The target is a DUF4252 domain-containing protein.

Target sequence: MKKLVILILVCWGCGGKLSDEQRKRLHDGMATQDIKRISDADMQAAALKFGQSVFADLQKIDKSLSKKTKMDSFAAKRDLRIFMLEPNDSTLLEIEKALVDAYVTGTDIGMVGENLQNIGEDSILFTKPVFKDKPDGSQQFSYAIGIKMAKKTVILASPSL

Starting minibinder sequence: SKLKGLILILENLLQQIEIEQRENKVSSVDKAIKNLIKDYEDIAKKVGSGDSKEEKKIQKKIFALLRRAIRLKKALEKASQ

A model of the two together, with the target as the first chain:
């Protein structure tokens, strides 16, 4: 079980020998079979990296993460669903509302604000809170940025899988 | 509802620590796991007297997360020897 991490590290140095035909078969067939064969832990790790990368790219075009028009344009170019999770938004899923409630209450858990949640069997939601600095030096929750991604998209974007 | 959201965040933070440990980012993980265990213990105290079906579900989830976190902390301590 723990050797899987070691194999991943070794494979980025050695695993580039797949033929073009093998790569095409991987791409064409991965959607249905590889989702079932990839462990939840490996999928979560890949989704975290993908979500962080998308979030970082979004911040390059909109540092404050406050310009919905730029966010929508960015999302459309990437064929992703990116949206704001605002307090009291009745259109949010129950899990999204629970996350927003936790962000609003300012839980002092501290490590990172990023969160990954499975949505059904086929999708993963990456969320990251945006805070506003207050004059007293503390932070106030504004909203979270949600990036909803298909597991297929995560697999295709993650050559180490 | 408020505890449900907190449990989702706590579970996800533990998953992120487990991912970082697998990627050998040990220096950032040790403090984070200790803080997470403290937060789990504090929440377990707040939930521990409930008797409804929902409260029992939450209690079971908190204790399962706490056991997972303690196992991870022990594994990190062993690896640092």
């Amino acid at each position: 079980m723990k050797k899987l991490v070691i194999l991943i590290l070794v494979c980025w140095g050695c695993g580039g020998k797949l033929s073009d035909e093998q790569r095409k078969r991987l791409h064409d067939g991965m959607a249905t079979q590889d989702i079932k064969r990839i462990s939840d832990a490996d999928m979560q790790a890949a989704a975290l990296k993908f979500g962080q990368s998308v979030f970082a790219d979004l911040q390059k075009i909109d540092k404050s993460l406050s310009k919905k028009t730029k966010m929508d344009s960015f999302a459309a170019k990437r064929d992703l669903r990116i949206f704001m999770l605002e307090p009291n938004d009745s259109t949010l899923l129950e899990i999204e509302k629970a996350l927003v409630d936790a962000y609003v209450t300012g839980t002092d858990i501290g490590m990172v604000g990023e969160n990954l949640q499975n949505i059904g069997e086929d999708s993963i939601l990456f969320t990251k809170p945006v805070f506003k600095d207050k004059p007293d030096g503390s932070q106030q929750f504004s909203y979270a940025i949600g990036i909803k991604m298909a597991k297929k998209t995560v697999i295709l974007a993650s050559p180490s899988l | 509802s408020k505890l449900k959201g907190l449990i989702l965040i706590l579970e996800n933070l533990l998953q992120q620590i487990e991912i970082e440990q697998r990627e050998n980012k040990v220096s950032s993980v040790d403090k984070a796991i200790k803080n997470l265990i403290k937060d789990y213990e504090d929440i377990a105290k707040k939930v521990g007297s409930g008797d409804s079906k929902e409260e029992k579900k939450i209690q079971k989830k908190i204790f399962a997360l706490l056991r997972r976190a303690i196992r991870l902390k022990k594994a990190l301590e062993k690896a640092s020897q």

None of these binders has been made or assayed, so every structure and binding effect is a prediction.

The first variant changes Ile9 to Ala and Glu23 to Trp, both in the binder's first helix. Neither has assignable contacts, because the starting design cannot be placed reliably on the target. Predicted affinity is lower, and the start remains the reference, the best design so far. The variant has no dependable placement either, so contacts cannot explain the loss.

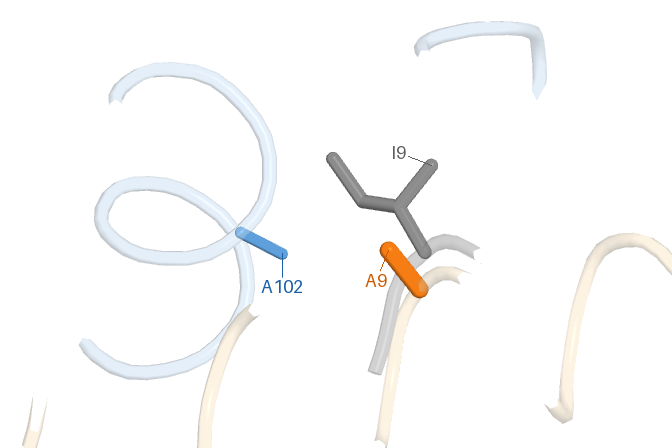
Ile9 to Ala near target Ala102, with the old binder laid onto the new pose, the old side chain gray, the new one orange and the target blue. Each close-up shows one of several predicted models, with close polar atoms joined by dashes; the text goes by what most predictions agree on, which may be fewer bonds.

Next, Lys4 to Tyr and Asn12 to Ser alter two more helix 1 residues without defined partners. The modelled interaction gets stronger, and this variant becomes the reference. The binder now settles into a pose: Tyr4 rests on target Ala98, while Ser12 meets target Asn115 and hydrogen-bonds to the backbone of target Leu116. An aromatic ring can cover a nonpolar patch and a short hydroxyl side chain can fit close to a strand, so either substitution may contribute.

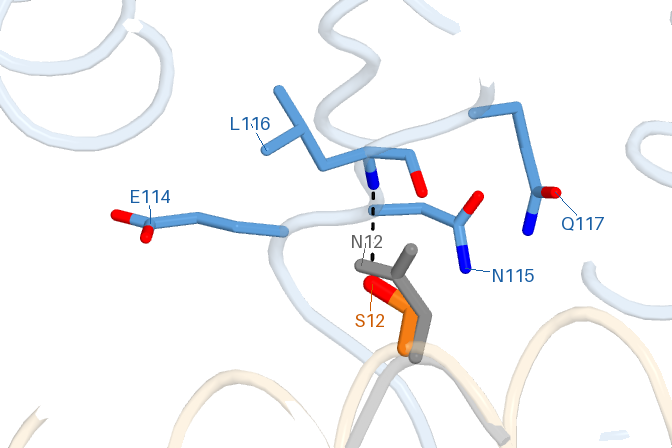
Asn12 to Ser beside target Glu114, Asn115, Leu116 and Gln117.

Leu8 to Phe and Ile19 to Asp follow on the same helix. Leu8 nestles among target Ile95, Leu99 and Gln117, its backbone hydrogen-bonding to that glutamine, and Ile19 touches target Ala45. The pair is predicted to be severely damaging. No reliable pose survives, perhaps because the ring crowds a snug site or the aspartate puts charge against a nonpolar surface.

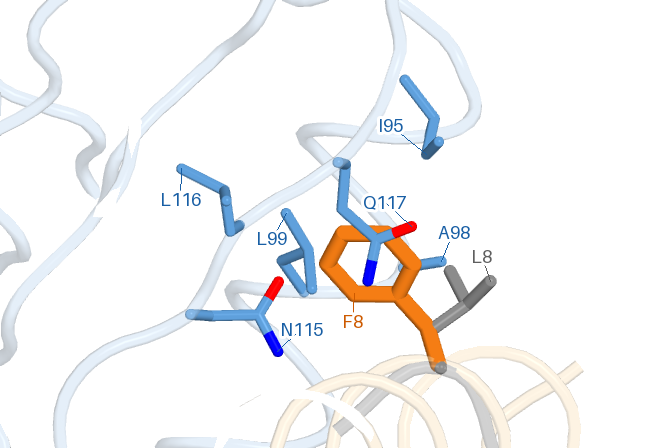
Leu8 to Phe, overlaid on the earlier pose, near target Ile95, Leu99 and Gln117.

Leu6 to Phe enlarges a helix 1 residue lying on target Ala102, while Asn35 to Arg changes a helix 2 residue with no stable target contact. Predicted affinity is much higher, and both are carried forward. Phe6 spans target Ala102, Thr105 and Met111. The pose shifts, costing binder Arg22 a hydrogen bond to the backbone of target Ala41 but engaging helix 3: Leu66 meets target Met111, and Arg67 and Ile70 meet target Ile109. Since Arg35 finds no partner, the broader ring is the likelier cause, though it is not tested alone.

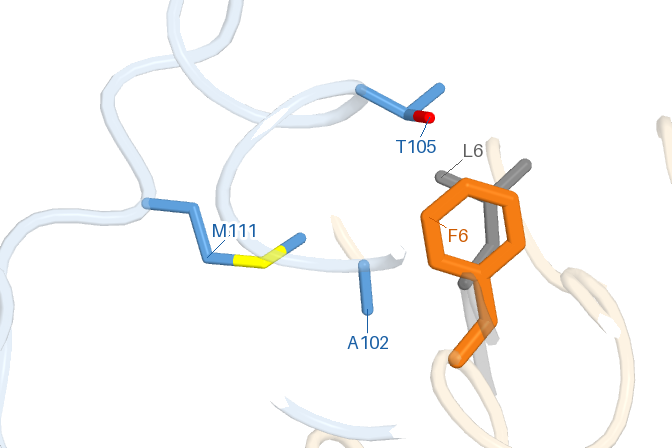
Leu6 to Phe by target Ala102, Thr105 and Met111, with the old binder superimposed on the new pose.

The next variant combines Lys2 to Ala and Asn24 to Gly in helix 1 with Lys60 to Arg in helix 3. Only Lys2 reaches the target, grazing its Thr105. The modelled interaction gets much weaker. Ala2 sits against target Asp101 and Thr105, and binder Ile43 replaces Leu66 on target Met111, but the shifted binder loses Gln16's hydrogen bond to the target Glu114 backbone and Arg22's salt bridge to target Asp42. Flexible glycine may loosen the helix.

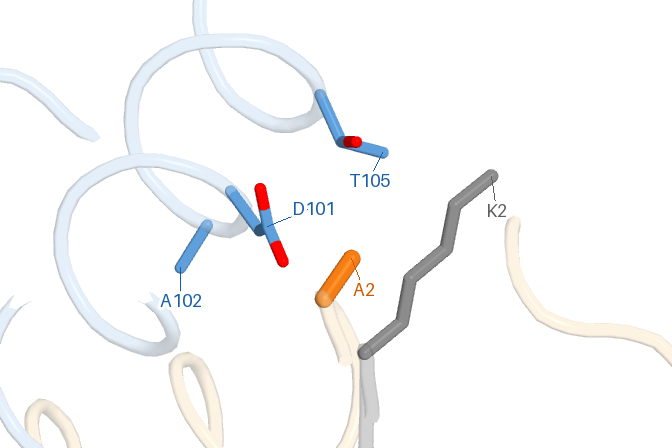
Lys2 to Ala facing target Asp101, Ala102 and Thr105.

Leu3 to Pro in helix 1 and Asp39 to Gly in helix 2 replace residues without lasting target contacts. Predicted affinity is far lower. Gly39 brushes target Ile109, but the binder moves, losing a Ser12 hydrogen bond to target Asn115 and the packing of Leu66 and Arg67. Proline and glycine both tend to destabilize helices, which could disturb the interface from a distance.

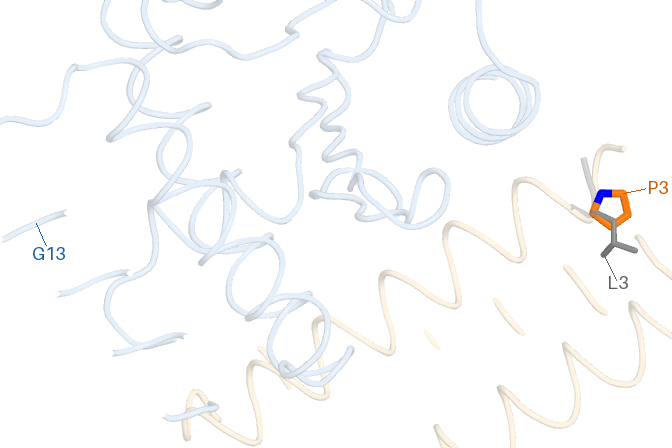
Leu3 to Pro, with target Gly13 nearby.

Leu13 to Asn is then paired with Asn24 to Gly, at helix 1 positions that do not steadily touch the target. This is predicted to be damaging. Asn13 skims target Met111 and Glu114, and in the shifted pose Phe6 gains target Ile109 and Leu10 gains target Met111. However, binder Gln15, Leu66 and Arg67 lose their packing. Both replacements are poorer helix formers, a possible cause.

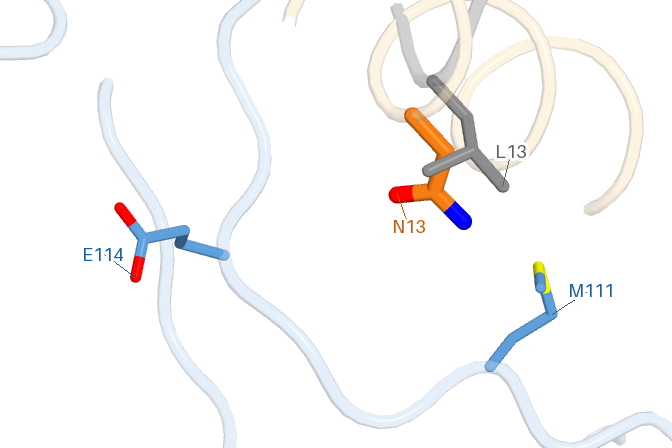
Leu13 to Asn alongside target Met111 and Glu114.

The binder's own Asp42 to Lys, in helix 2, comes with Lys56 to Arg in helix 3; neither original residue engages the target. The modelled interaction becomes far weaker. The new side chains also lack partners, yet the pose slips: Leu10 gains target Met111, while Ser12's bond to target Asn115 and the Leu66 and Arg67 contacts disappear. The charge reversal may upset interactions within the binder.

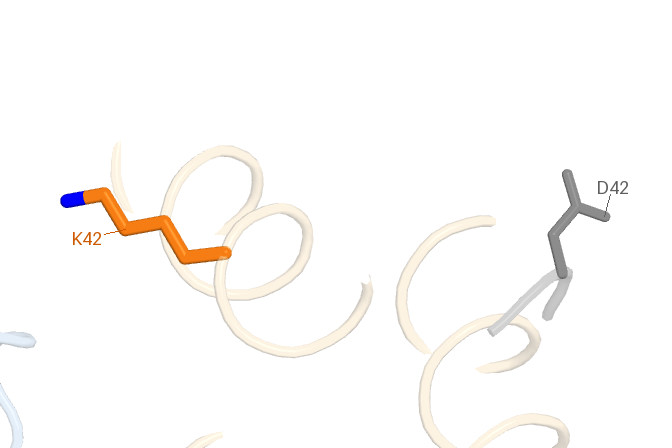
Binder Asp42 to Lys, with the old binder laid onto the new pose and no target residue close enough to draw.

Arg22 to Lys alters a helix 1 residue that touches target Leu4 and forms a salt bridge with target Asp42, and Asp51 to Lys alters a loop residue outside the interface. Predicted affinity is much lower. Lys22 keeps only the salt bridge, and binder Gln15, Leu66 and Arg67 lose their packing as the pose shifts. This second acid-to-lysine swap could be responsible, but the two effects cannot be separated.

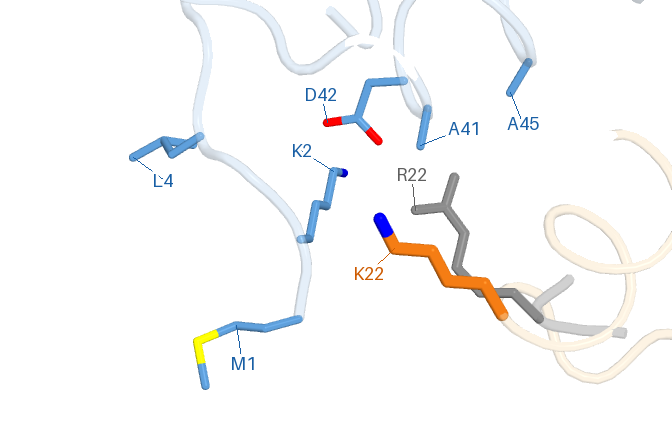
Arg22 to Lys near target Leu4, Ala41, Asp42 and Ala45.

Arg22 to Lys appears again, now with Leu10 to Tyr at a helix 1 position lacking a steady partner. The combination is predicted to be highly damaging. The binder adopts a different pose, with Tyr10 on target Ile109 and Lys22 scarcely reaching target Asp42. The bulky tyrosine may favor another, poorer arrangement.

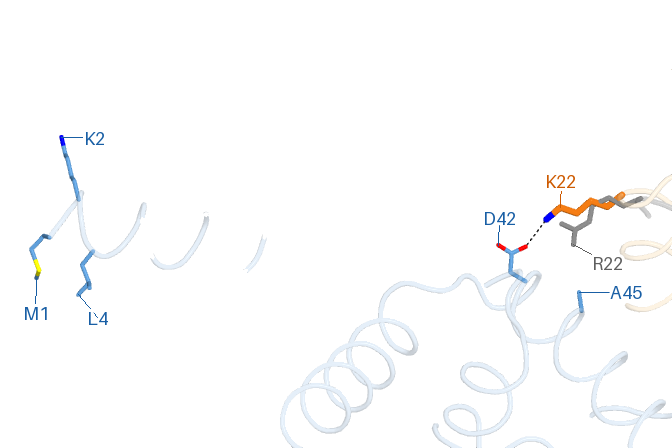
Arg22 to Lys in the Tyr10 variant, with target Leu4, Asp42 and Ala45.

Gln15 to Arg in helix 1 and Phe63 to Met in helix 3 change residues lying against target Gln44 and Ile109, respectively. Predicted affinity is higher, making this the new reference. The pose adjusts, but both residues keep their partners, so the contacts offer little explanation. Flexible methionine may fit the isoleucine better, or arginine may benefit from nearby target Asp40.

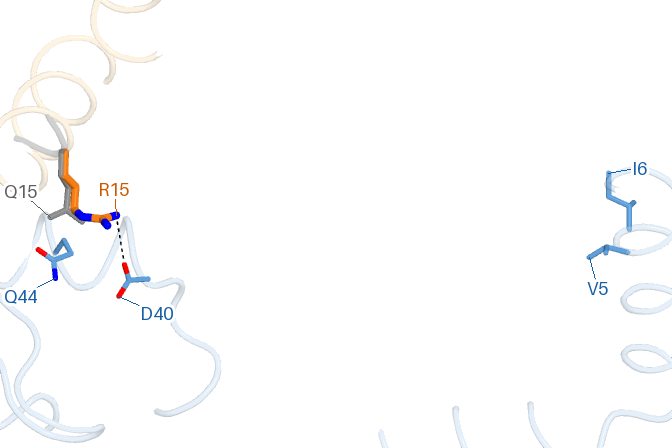
Gln15 to Arg close to target Asp40 and Gln44.

The following variant brings together Arg15 to Gln, Leu13 to Asn and, in helix 3, Lys53 to Pro. Of these, only Arg15 has a regular partner, target Gln44. The modelled interaction weakens sharply. Gln15 keeps that contact in a shifted pose, and Asn13 grazes target Met111 and Glu114. Helix disruption by proline or asparagine is plausible, as is a cost from giving up the arginine.

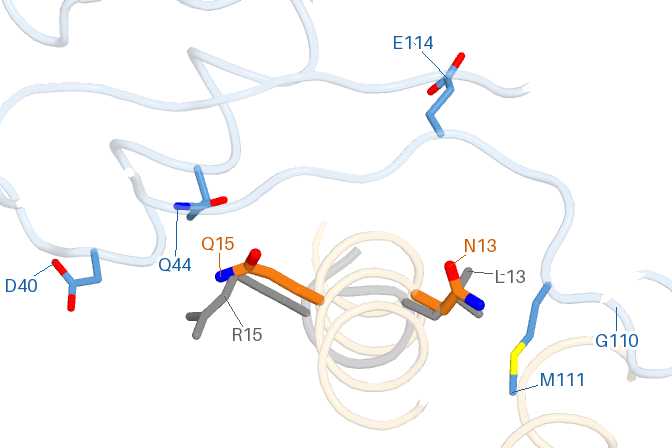
Arg15 to Gln and Leu13 to Asn, with target Asp40, Gln44, Met111 and Glu114.

Leu8 to Ile reshapes the side chain held by target Ile95, Leu99 and Gln117, while Lys73 to Phe changes a helix 3 residue off the interface. Predicted affinity is far lower, and the binder can no longer be placed with confidence. Both variants that replace Leu8 lose the pose, suggesting that leucine's shape matters, although each carries a second substitution.

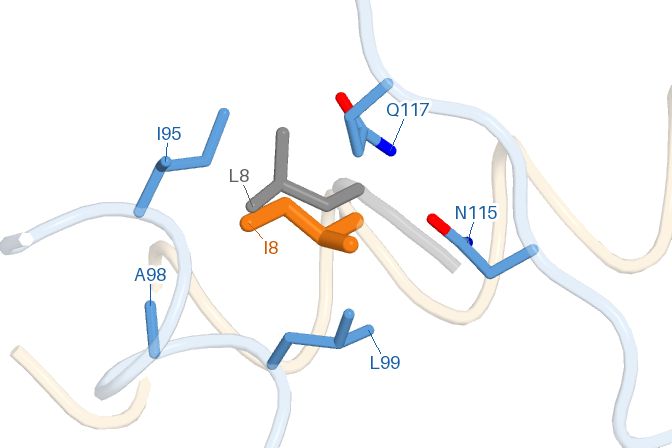
Leu8 to Ile among target Ile95, Ala98, Leu99 and Gln117.

Phe6 to Arg replaces the ring on target Ala102 and Thr105, and Arg22 to Gln removes the charge paired with target Asp42. Together they are predicted to be very damaging. Arg6 forms a salt bridge with target Asp108, but Gln22 has no partner, and Ile19 leaves target Gln44 as the binder shifts. An exposed ion pair probably repays little of the lost nonpolar packing.

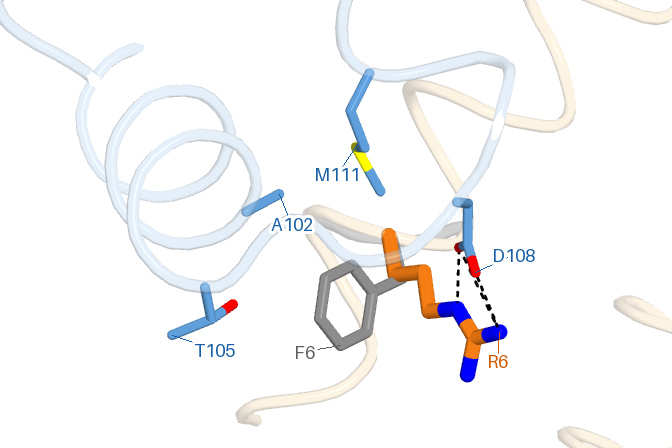
Phe6 to Arg near target Ala102, Thr105, Asp108 and Met111.

Ser12 to Lys and Glu23 to Trp affect two polar contacts: Ser12 with target Asn115 and Leu116, and Glu23's salt bridge with target Lys49. The modelled interaction gets much weaker. In a different pose, Lys12 makes no stable contact and Trp23 lies against target Met43, Glu121, Asp122, Lys151 and Ile155. Lysine may be too long for serine's niche, and tryptophan's new contacts do not appear to compensate.

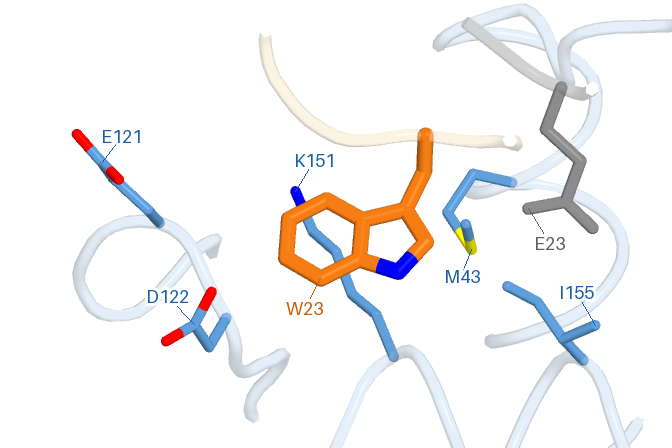
Glu23 to Trp by target Met43, Glu121, Asp122, Lys151 and Ile155, with the old binder overlaid on the new pose.

Lys2 to Ala, Glu11 to Gln and Arg22 to Lys all fall in helix 1. Lys2 lightly touches target Thr105, Glu11 has no steady partner, and Arg22 pairs with target Asp42. The set is predicted to be advantageous and becomes the reference. Ala2 settles onto target Thr105 and Phe6 gains target Gly106, while Gln11 and Lys22 make no lasting contact. Closer packing may outweigh the lost salt bridge, but Ala2 and Lys22 also occur in much poorer variants, so no single substitution can take the credit.

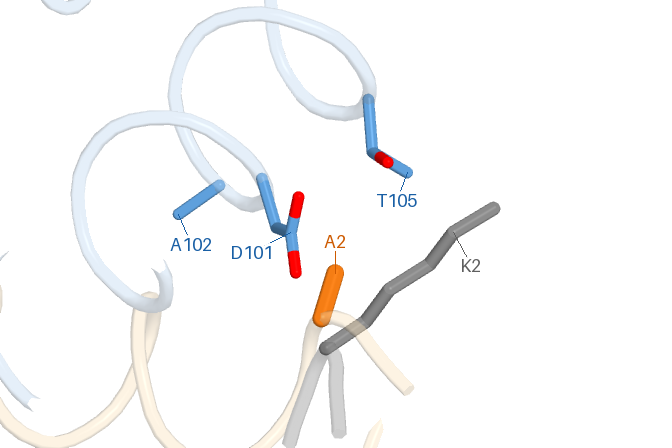
Lys2 to Ala in the Gln11 variant, beside target Asp101, Ala102 and Thr105.

This variant is the best overall, with a confidently modelled interface and much higher predicted affinity than the start. It carries Ala2, Tyr4, Phe6, Gln11, Ser12, Arg15, Lys22, Arg35 and Met63.

Final sequence: SALYGFILILQSLLRQIEIEQKENKVSSVDKAIKRLIKDYEDIAKKVGSGDSKEEKKIQKKIMALLRRAIRLKKALEKASQ

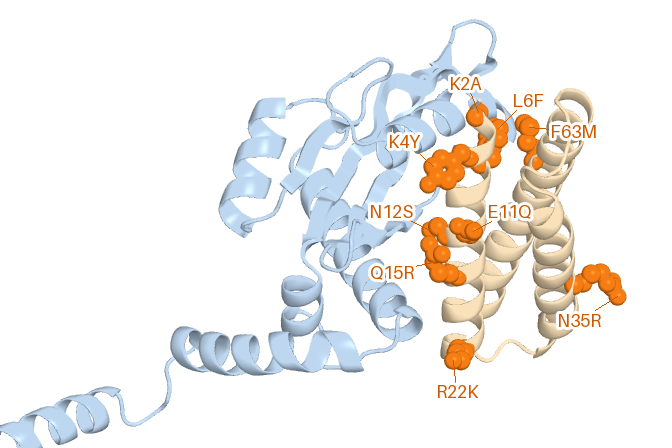
The final complex, with the target pale blue, the binder pale orange and side chains that differ from the start as orange spheres.

The predictions favor a binder whose first helix presents a fitted nonpolar face. That means aromatic rings at position 4, on target Ala98, and position 6, across target Ala102, Thr105, Gly106, Ile109 and Met111. It also means leucine at 8 against target Ile95 and Leu99, and isoleucine at 9 against target Leu99, Tyr103 and Met111.

Farther along, they favor polar groups that reach the target's backbone: small Ser12 and long Arg15 bond to target Leu116, and Gln16 to target Glu114. Ile19 covers target Gln44 and Ala45, and acidic Glu23 pairs with target Lys49, whereas the salt bridge from position 22 appears dispensable. On helix 3, Met63, Leu66, Arg67 and Ile70 gather around target Ile109.

The predictions disfavor variants that reshape Leu8, put charge at binder positions 6, 12 or 19, or add bulky rings at 10 or 23. Variants with proline or glycine in the helices, or lysine replacing the binder's Asp42 or Asp51, also fare poorly. Because substitutions always come in groups, each of these cautions remains an inference.